# Exploring a nanobody's interface with a bacterial cytoplasmic protein

The surface this nanobody covers is made mostly of loops, with a few helical residues alongside. It belongs to a bacterial cytoplasmic protein, possibly a single domain of it, and mixes aromatic rings with charged side chains and accessible backbone.

Target sequence: MPTQPLDPLTAREHTSRHRDALEASALCGCFYCLTTFPPTEIQEWWDDETTAVCPHCGVDAIIGDSVVALTPEFLKAMQAYWFQD

Starting nanobody: QVKLEESGGGSVQTGGSLRLTCAASGRTDSLEIMGWFRQAPGKEREFVSGIGLNGDRTGYADSVKGRFTISRDNAKNTVDLQMNSLKPEDTAIYYCAANVAFFISGREELYKYWGQGTQVTVSS

Predicted structure:
């Protein structure tokens, strides 16, 4: 088990202007719609082509596995923190 | 508890420019995202642009990339949309939208607050 899991607030720093981290990843995950996909599926980029838009739901809520273990539990925790009132 | 007011709309010829401003008032300290949607006659409202108020992200619909620029002034609680190289297809009512969520979306149901809209008309 990791001794210091990545909390959602700290993870936010990895959700924009992050193309290098996504391209270094094997998988990316969207924490709005909870899908995972290789970075090659990303078709739309914002912030001068540096921030990914989810190819499944269109929200810029993507993080890559180069910076965090992309477990279903992590993605659900991110979704709850950022999108559930 | 948040009020959004658009200004800067009007009529221009193809190739012209307009600058829209959205002013937020009320309890604005919780807002994280502001942006613009537009609705042409007979069409669904569509995403135009969005900006994170902490400066970490901007987004543009493909149809406006390279022509429109969104910017913010947090001291004034305003967001501007500079619209250059306007086309007749840009004719629409432009709505300011805002949300407490941190992420930009083209999905209008993610936006909690809306202005009344300002008309932009581009003639050929």
């Amino acid at each position: 088990m990791p001794t210091q899991p990545l909390d959602p607030l700290t993870a936010r720093e990895h959700t924009s202007r992050h193309r290098d981290a996504l391209e270094a990843s094997a998988l990316c995950g969207c924490f709005y719609c909870l899908t995972t996909f290789p970075p090659t599926e990303i078709q739309e980029w914002w912030d001068d082509e540096t921030t990914a838009v989810c190819p499944h739901c269109g929200v810029d809520a993507i993080i890559g596995d180069s910076v965090v273990a992309l477990t279903p539990e992590f993605l659900k925790a991110m979704q709850a923190y950022w999108f559930q009132d | 508890q948040v009020k959004l007011e658009e200004s800067g709309g009007g009529s221009v010829q193809t190739g012209g420019s307009l600058r829209l401003t959205c002013a937020a008032s009320g309890r604005t300290d919780s807002l994280e995202i502001m942006g613009w949607f537009r609705q042409a006659p007979g069409k669904e409202r569509e995403f135009v642009s969005g900006i994170g108020l902490n400066g970490d992200r901007t987004g543009y619909a493909d149809s406006v990339k390279g022509r429109f620029t969104i910017s913010r002034d947090n001291a004034k609680n305003t967001v501007d949309l500079q619209m250059n190289s306007l086309k007749p297809e840009d004719t629409a009512i432009y709505y300011c939208a805002a949300n407490v969520a941190f992420f930009i979306s083209g999905r209008e149901e993610l936006y909690k607050y809306w202005g009344q809209g300002t008309q932009v008309t581009v003639s050929s």

At the start, the binder's CDR2 loop makes polar contacts with target residues including T15, D47 and D60, while its CDR3 loop lies against the target's F31, Y32, W46, W82 and F83. All structures and binding effects described here are predicted by computation, not measured. Each candidate makes one substitution in the binder and is compared with the reference, the best design so far.

## S105M

Replacing serine with methionine at this CDR3 position ranks far worse than the starting design. The serine only grazes target G58 and V59, and with methionine the binder cannot be placed reliably. There are no new contacts to inspect, but the longer side chain may simply lack room.

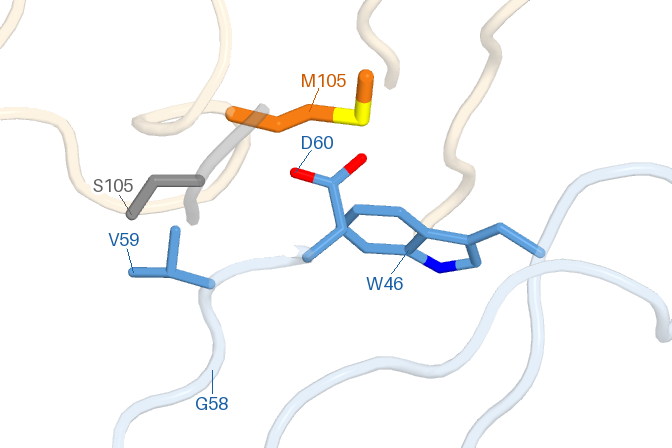
S105M overlaid on the reference pose near target G58 and V59, with the old side chain gray, the new one orange and target residues blue. Dashes in these pictures mark polar contacts in a single prediction; the text counts only contacts that most of the models share.

## A101N

Asparagine in place of CDR3's A101 ranks better. The alanine has no consistent contact with the target, whereas the asparagine rests against target F83. An amide can lie against an aromatic ring, so the extra reach probably adds useful contact surface. A101N is carried forward in the new reference.

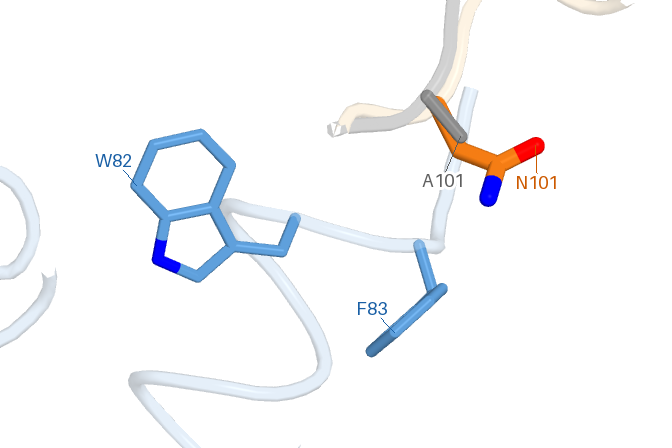
A101N beside target W82 and F83.

## R57Q

In CDR2, changing R57 to glutamine ranks worse. The arginine forms a salt bridge with target D60 and hydrogen bonds to target T15 and the backbone of both residues. Glutamine, shorter and neutral, merely brushes target D47. Gains elsewhere, including a backbone hydrogen bond between binder T58 and target D47, apparently fall short of replacing that network.

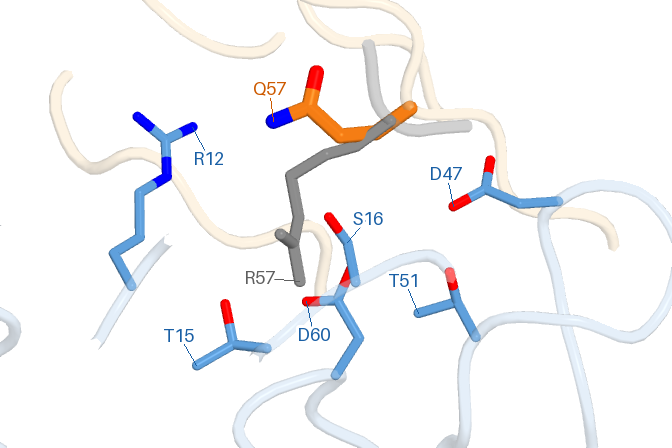
R57Q with target T15, D47 and D60.

## R57P

With proline at position 57, the candidate ranks far worse. No dependable model of the complex emerges. Proline cannot reproduce arginine's bonds to target T15 and D60, and its ring constrains the backbone, which may also distort CDR2.

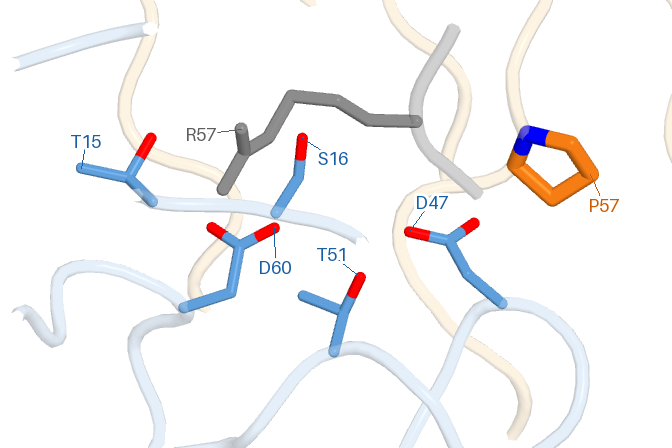
R57P superimposed on the reference pose, near target T15, D47 and D60.

## K112I

Swapping CDR3's K112 for isoleucine leaves the ranking about the same. Neither side chain keeps in contact with the target, which may explain the tolerance. Elsewhere, target R12 gains a salt bridge with binder D56 but also sits near the positive charge of binder R57. The reference keeps its lysine.

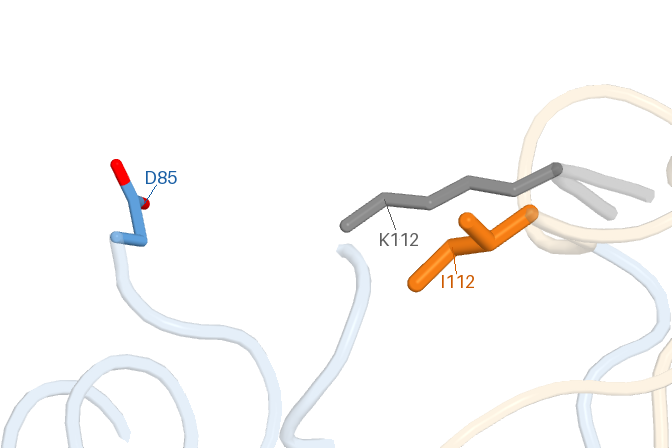
K112I shown with target D85.

## G59S

Serine at CDR2's G59 ranks worse. Glycine makes only glancing contact with target W46, while serine both presses against it and hydrogen bonds to it. However, binder R57 loses hydrogen bonds to target T15 and the D60 backbone as it pairs with target D47, and binder T58 loses a hydrogen bond to D47. The local gain seems to come at its neighbours' expense.

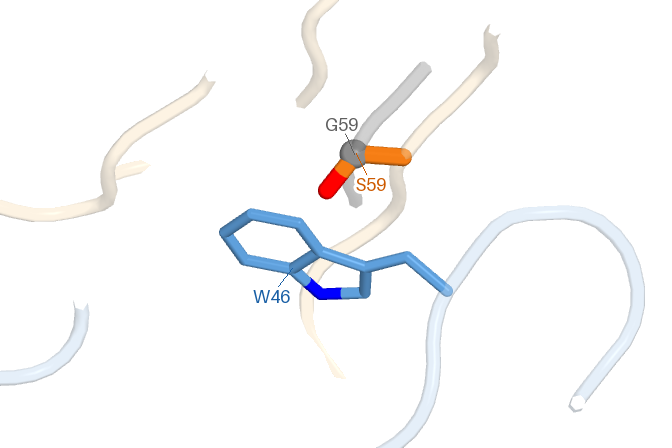
G59S next to target W46.

## G59E

A glutamate at position 59 ranks far worse. Glycine's light touch on target W46 gives way to a complex with no clear arrangement. Added bulk is a plausible cause, perhaps compounded by bringing negative charge toward target D47 and D60.

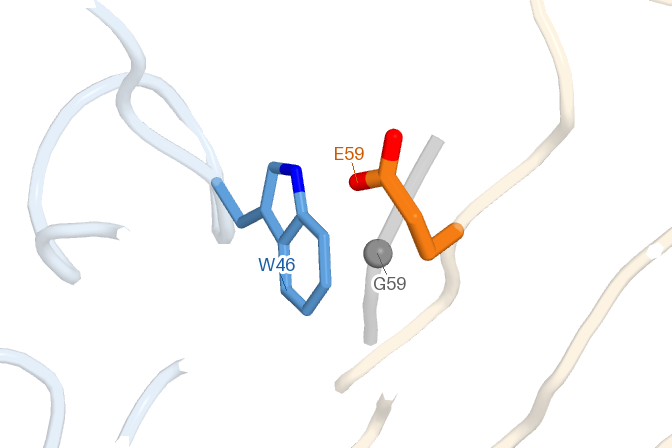
G59E and the target's W46.

## D56W

The candidate with tryptophan replacing CDR2's D56 ranks worse. The binder's backbone still hydrogen bonds to target R17, but the aspartate's salt bridge to that arginine disappears. This suggests that a negative charge serves the position better than a large ring.

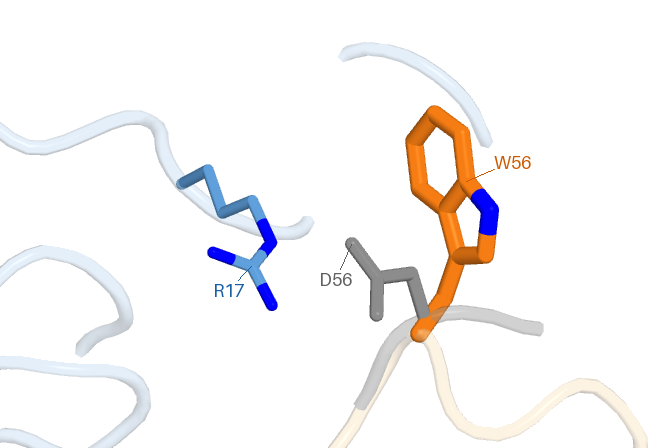
D56W alongside target R17.

## R57Y

Tyrosine at position 57 ranks far worse. It leans on target D47 and hydrogen bonds to target D60, but arginine's salt bridge and its bonds to target T15 are gone. Binder F103 also loses contact with target T15 and A61. Together with glutamine and proline, this points to a need for arginine's combination of reach, charge and hydrogen bond donors.

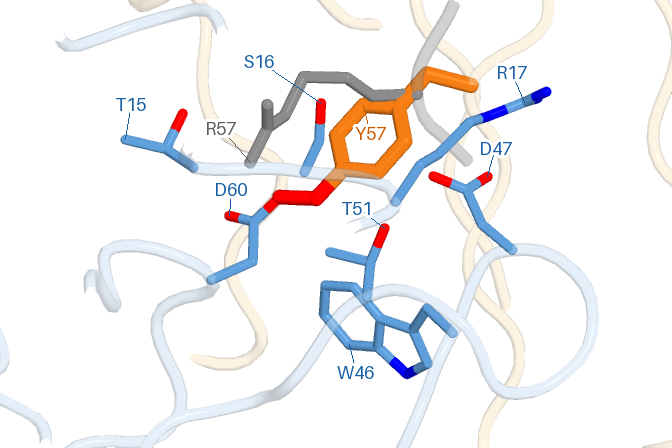
R57Y among target T15, D47 and D60.

## S105A

Trimming CDR3's S105 to alanine ranks better. Where serine skims target G58 and V59, alanine settles against V59 and hydrogen bonds through its backbone to target D60. Binder N101 and R107 gain hydrogen bonds to the backbone of target W82 and C57, respectively, although binder I104 loses its backbone pairing with D60.

Given the methionine result, a small nonpolar group seems to suit this spot. S105A joins A101N in the reference.

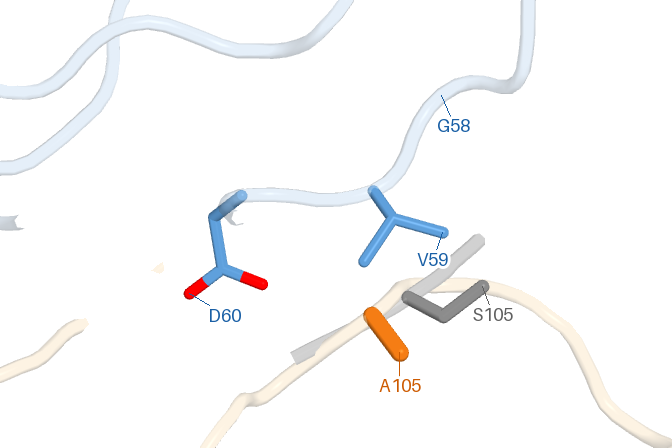
S105A with target G58, V59 and D60.

## I104N

Turning CDR3's I104 into asparagine ranks far worse. The backbone hydrogen bond to target D60 survives, but the polar side chain gives up isoleucine's contact with target W46. Binder I33 and A105 now touch that ring, while binder R57 loses hydrogen bonds to target T15 and D60, so the disturbance appears to spread into CDR2.

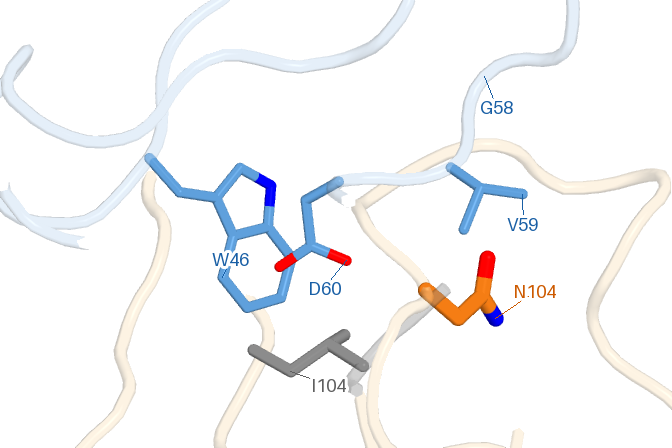
I104N near target W46, V59 and D60.

## F103L

Leucine in place of CDR3's F103 ranks about level with the reference. Phenylalanine nestles among target T15, F31, D60, A61, W82 and F83, and leucine keeps all of these except T15 and W82. A smaller hydrophobic group seems adequate, possibly helped by a new salt bridge between binder E32 and target R12. The substitution is not carried forward.

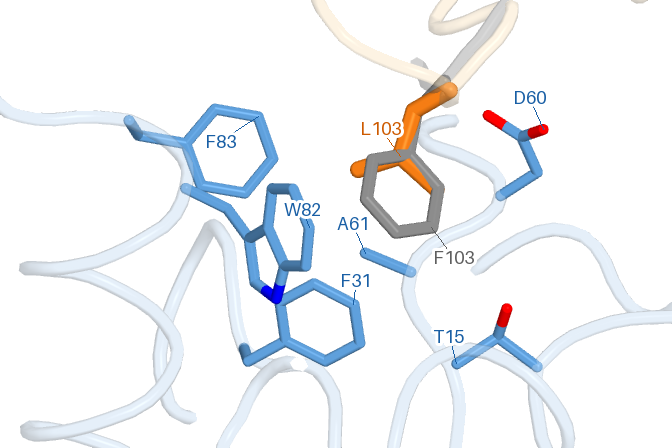
F103L amid target F31, A61, W82 and F83.

## F103Y

Adding a hydroxyl to F103 to make tyrosine ranks worse. The ring keeps most of its partners and gains a hydrogen bond to target T15, but loses contact with target A61. Meanwhile, binder R57 loses its own hydrogen bond to T15. The hydroxyl may compete with the arginine, a conflict that phenylalanine and leucine would avoid.

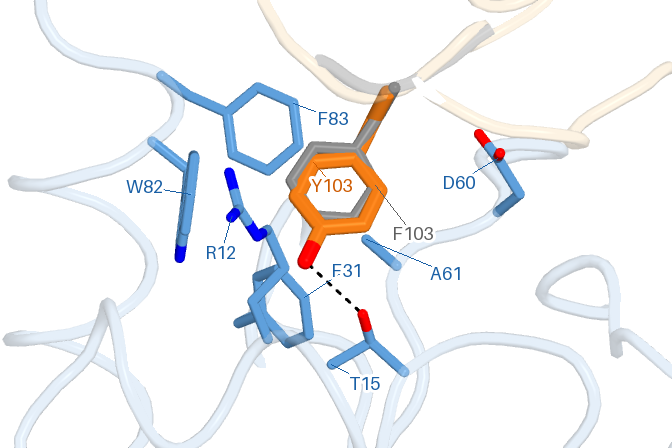
F103Y with target T15, F31, A61, W82 and F83.

## I104V

Valine at position 104 ranks far worse. Although only one carbon smaller than isoleucine, it no longer rests on target W46, keeping just the backbone hydrogen bond to target D60. Binder R57 again loses hydrogen bonds to target T15 and D60. Hydrophobic character alone appears insufficient without the length to reach the tryptophan.

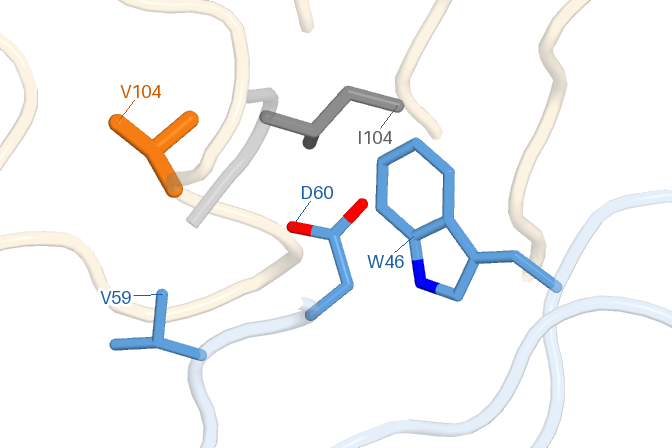
I104V beside target W46, V59 and D60.

## I104R

When arginine replaces I104, the design ranks far worse. Its position on the target becomes too uncertain to say what happens to the contacts with target W46 and D60. A long, charged side chain is probably a poor match for the space isoleucine fills.

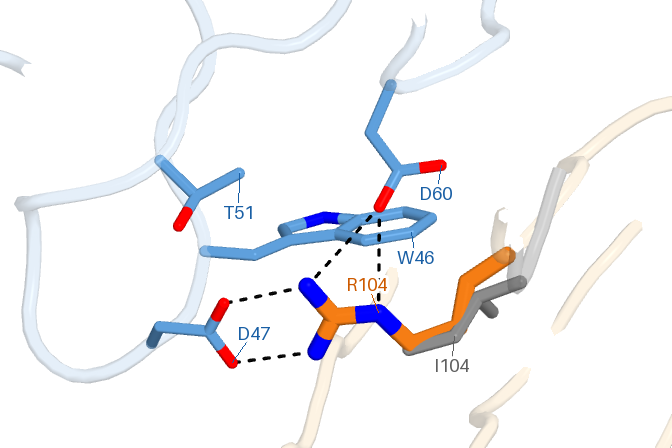
I104R with target W46, D47, T51 and D60.

## I104Y

Tyrosine at 104 also ranks far worse. It preserves both the contact with target W46 and the backbone hydrogen bond to target D60, so its own contacts do not explain the drop. Nearby, binder R57 trades its bonds to target T15 for a salt bridge with target D47, and binder T58 loses a hydrogen bond to D47. Across these variants, isoleucine's shape seems to matter because it reaches W46 without unsettling CDR2.

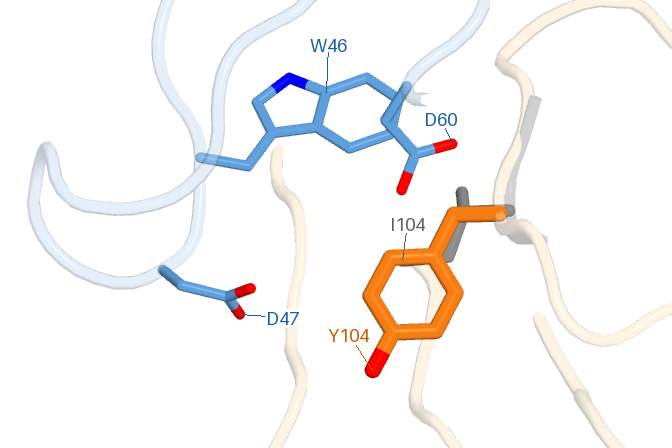
I104Y near target W46, D47 and D60.

## G106K

Putting lysine at CDR3's G106 ranks better. Glycine hardly meets target W46, but lysine lies along target E44, W46 and G58, forms a salt bridge with E44 and pairs its backbone with that of G58. Its hydrocarbon stem plausibly suits the tryptophan while its charged tip suits the glutamate.

Binder I104 also regains its backbone pairing with target D60, and binder F102 and F103 add contacts with target R12. Binder A105 loses its hydrogen bond to D60, and binder R107 leaves target V59. The reference now includes G106K.

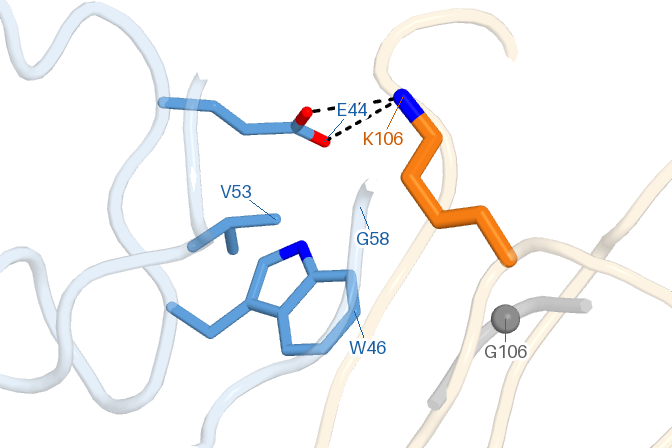
G106K alongside target E44, W46, V53 and G58.

## G59K

Lysine at CDR2's G59 ranks far worse. Unlike glycine, it makes close contact with target W46 and D47 and forms salt bridges with target D47 and D60. Yet hydrogen bonds from binder R57 to target T15 and from binder T58 to D47 are lost. Since neutral, negative and positive replacements all fall behind, the likely problem is fitting a side chain here without disrupting its neighbours.

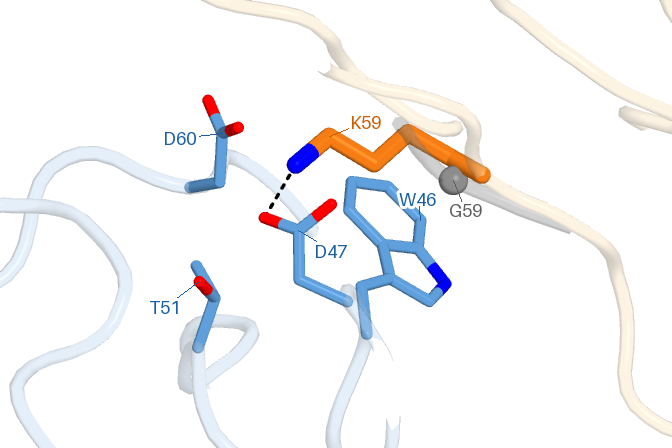
G59K among target W46, D47, T51 and D60.

## A101N+S105A+G106K

The best design overall carries A101N+S105A+G106K, all in CDR3. It ranks far better than the starting nanobody, and its interface is predicted with confidence.

Final sequence: QVKLEESGGGSVQTGGSLRLTCAASGRTDSLEIMGWFRQAPGKEREFVSGIGLNGDRTGYADSVKGRFTISRDNAKNTVDLQMNSLKPEDTAIYYCAANVNFFIAKREELYKYWGQGTQVTVSS

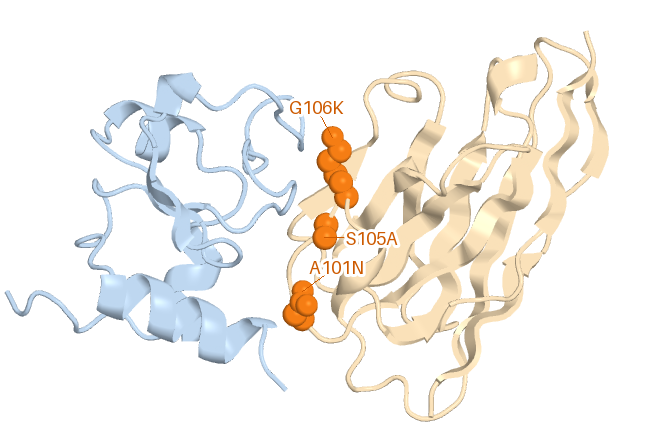
The whole complex, with the target pale blue, the binder pale orange and the side chains of A101N+S105A+G106K as orange spheres.

## What this target wants from a binder

The predictions favor a hydrophobic CDR3 centre working beside a polar CDR2 network. Binder position 104 needs isoleucine against target W46, with its backbone bonded to target D60. At binder position 103, phenylalanine or leucine suits the patch around target F31, A61 and F83. In CDR2, the preference is for arginine at 57 to link target T15 and D60, aspartate at 56 near the target's arginines, and glycine at 59.

Around that core, predicted binding improves where side chains originally make little contact. Asparagine at binder position 101 reaches target F83, a small alanine suits 105 near target V59, and lysine at 106 spans target W46 and E44.

The predictions argue against bulk at binder position 105, a hydroxyl on the ring at 103, a side chain at 59, and every tested replacement of R57 or I104. Above all, they disfavor new contacts that cost the hydrogen bonds from binder R57 and T58 to target T15 and D47.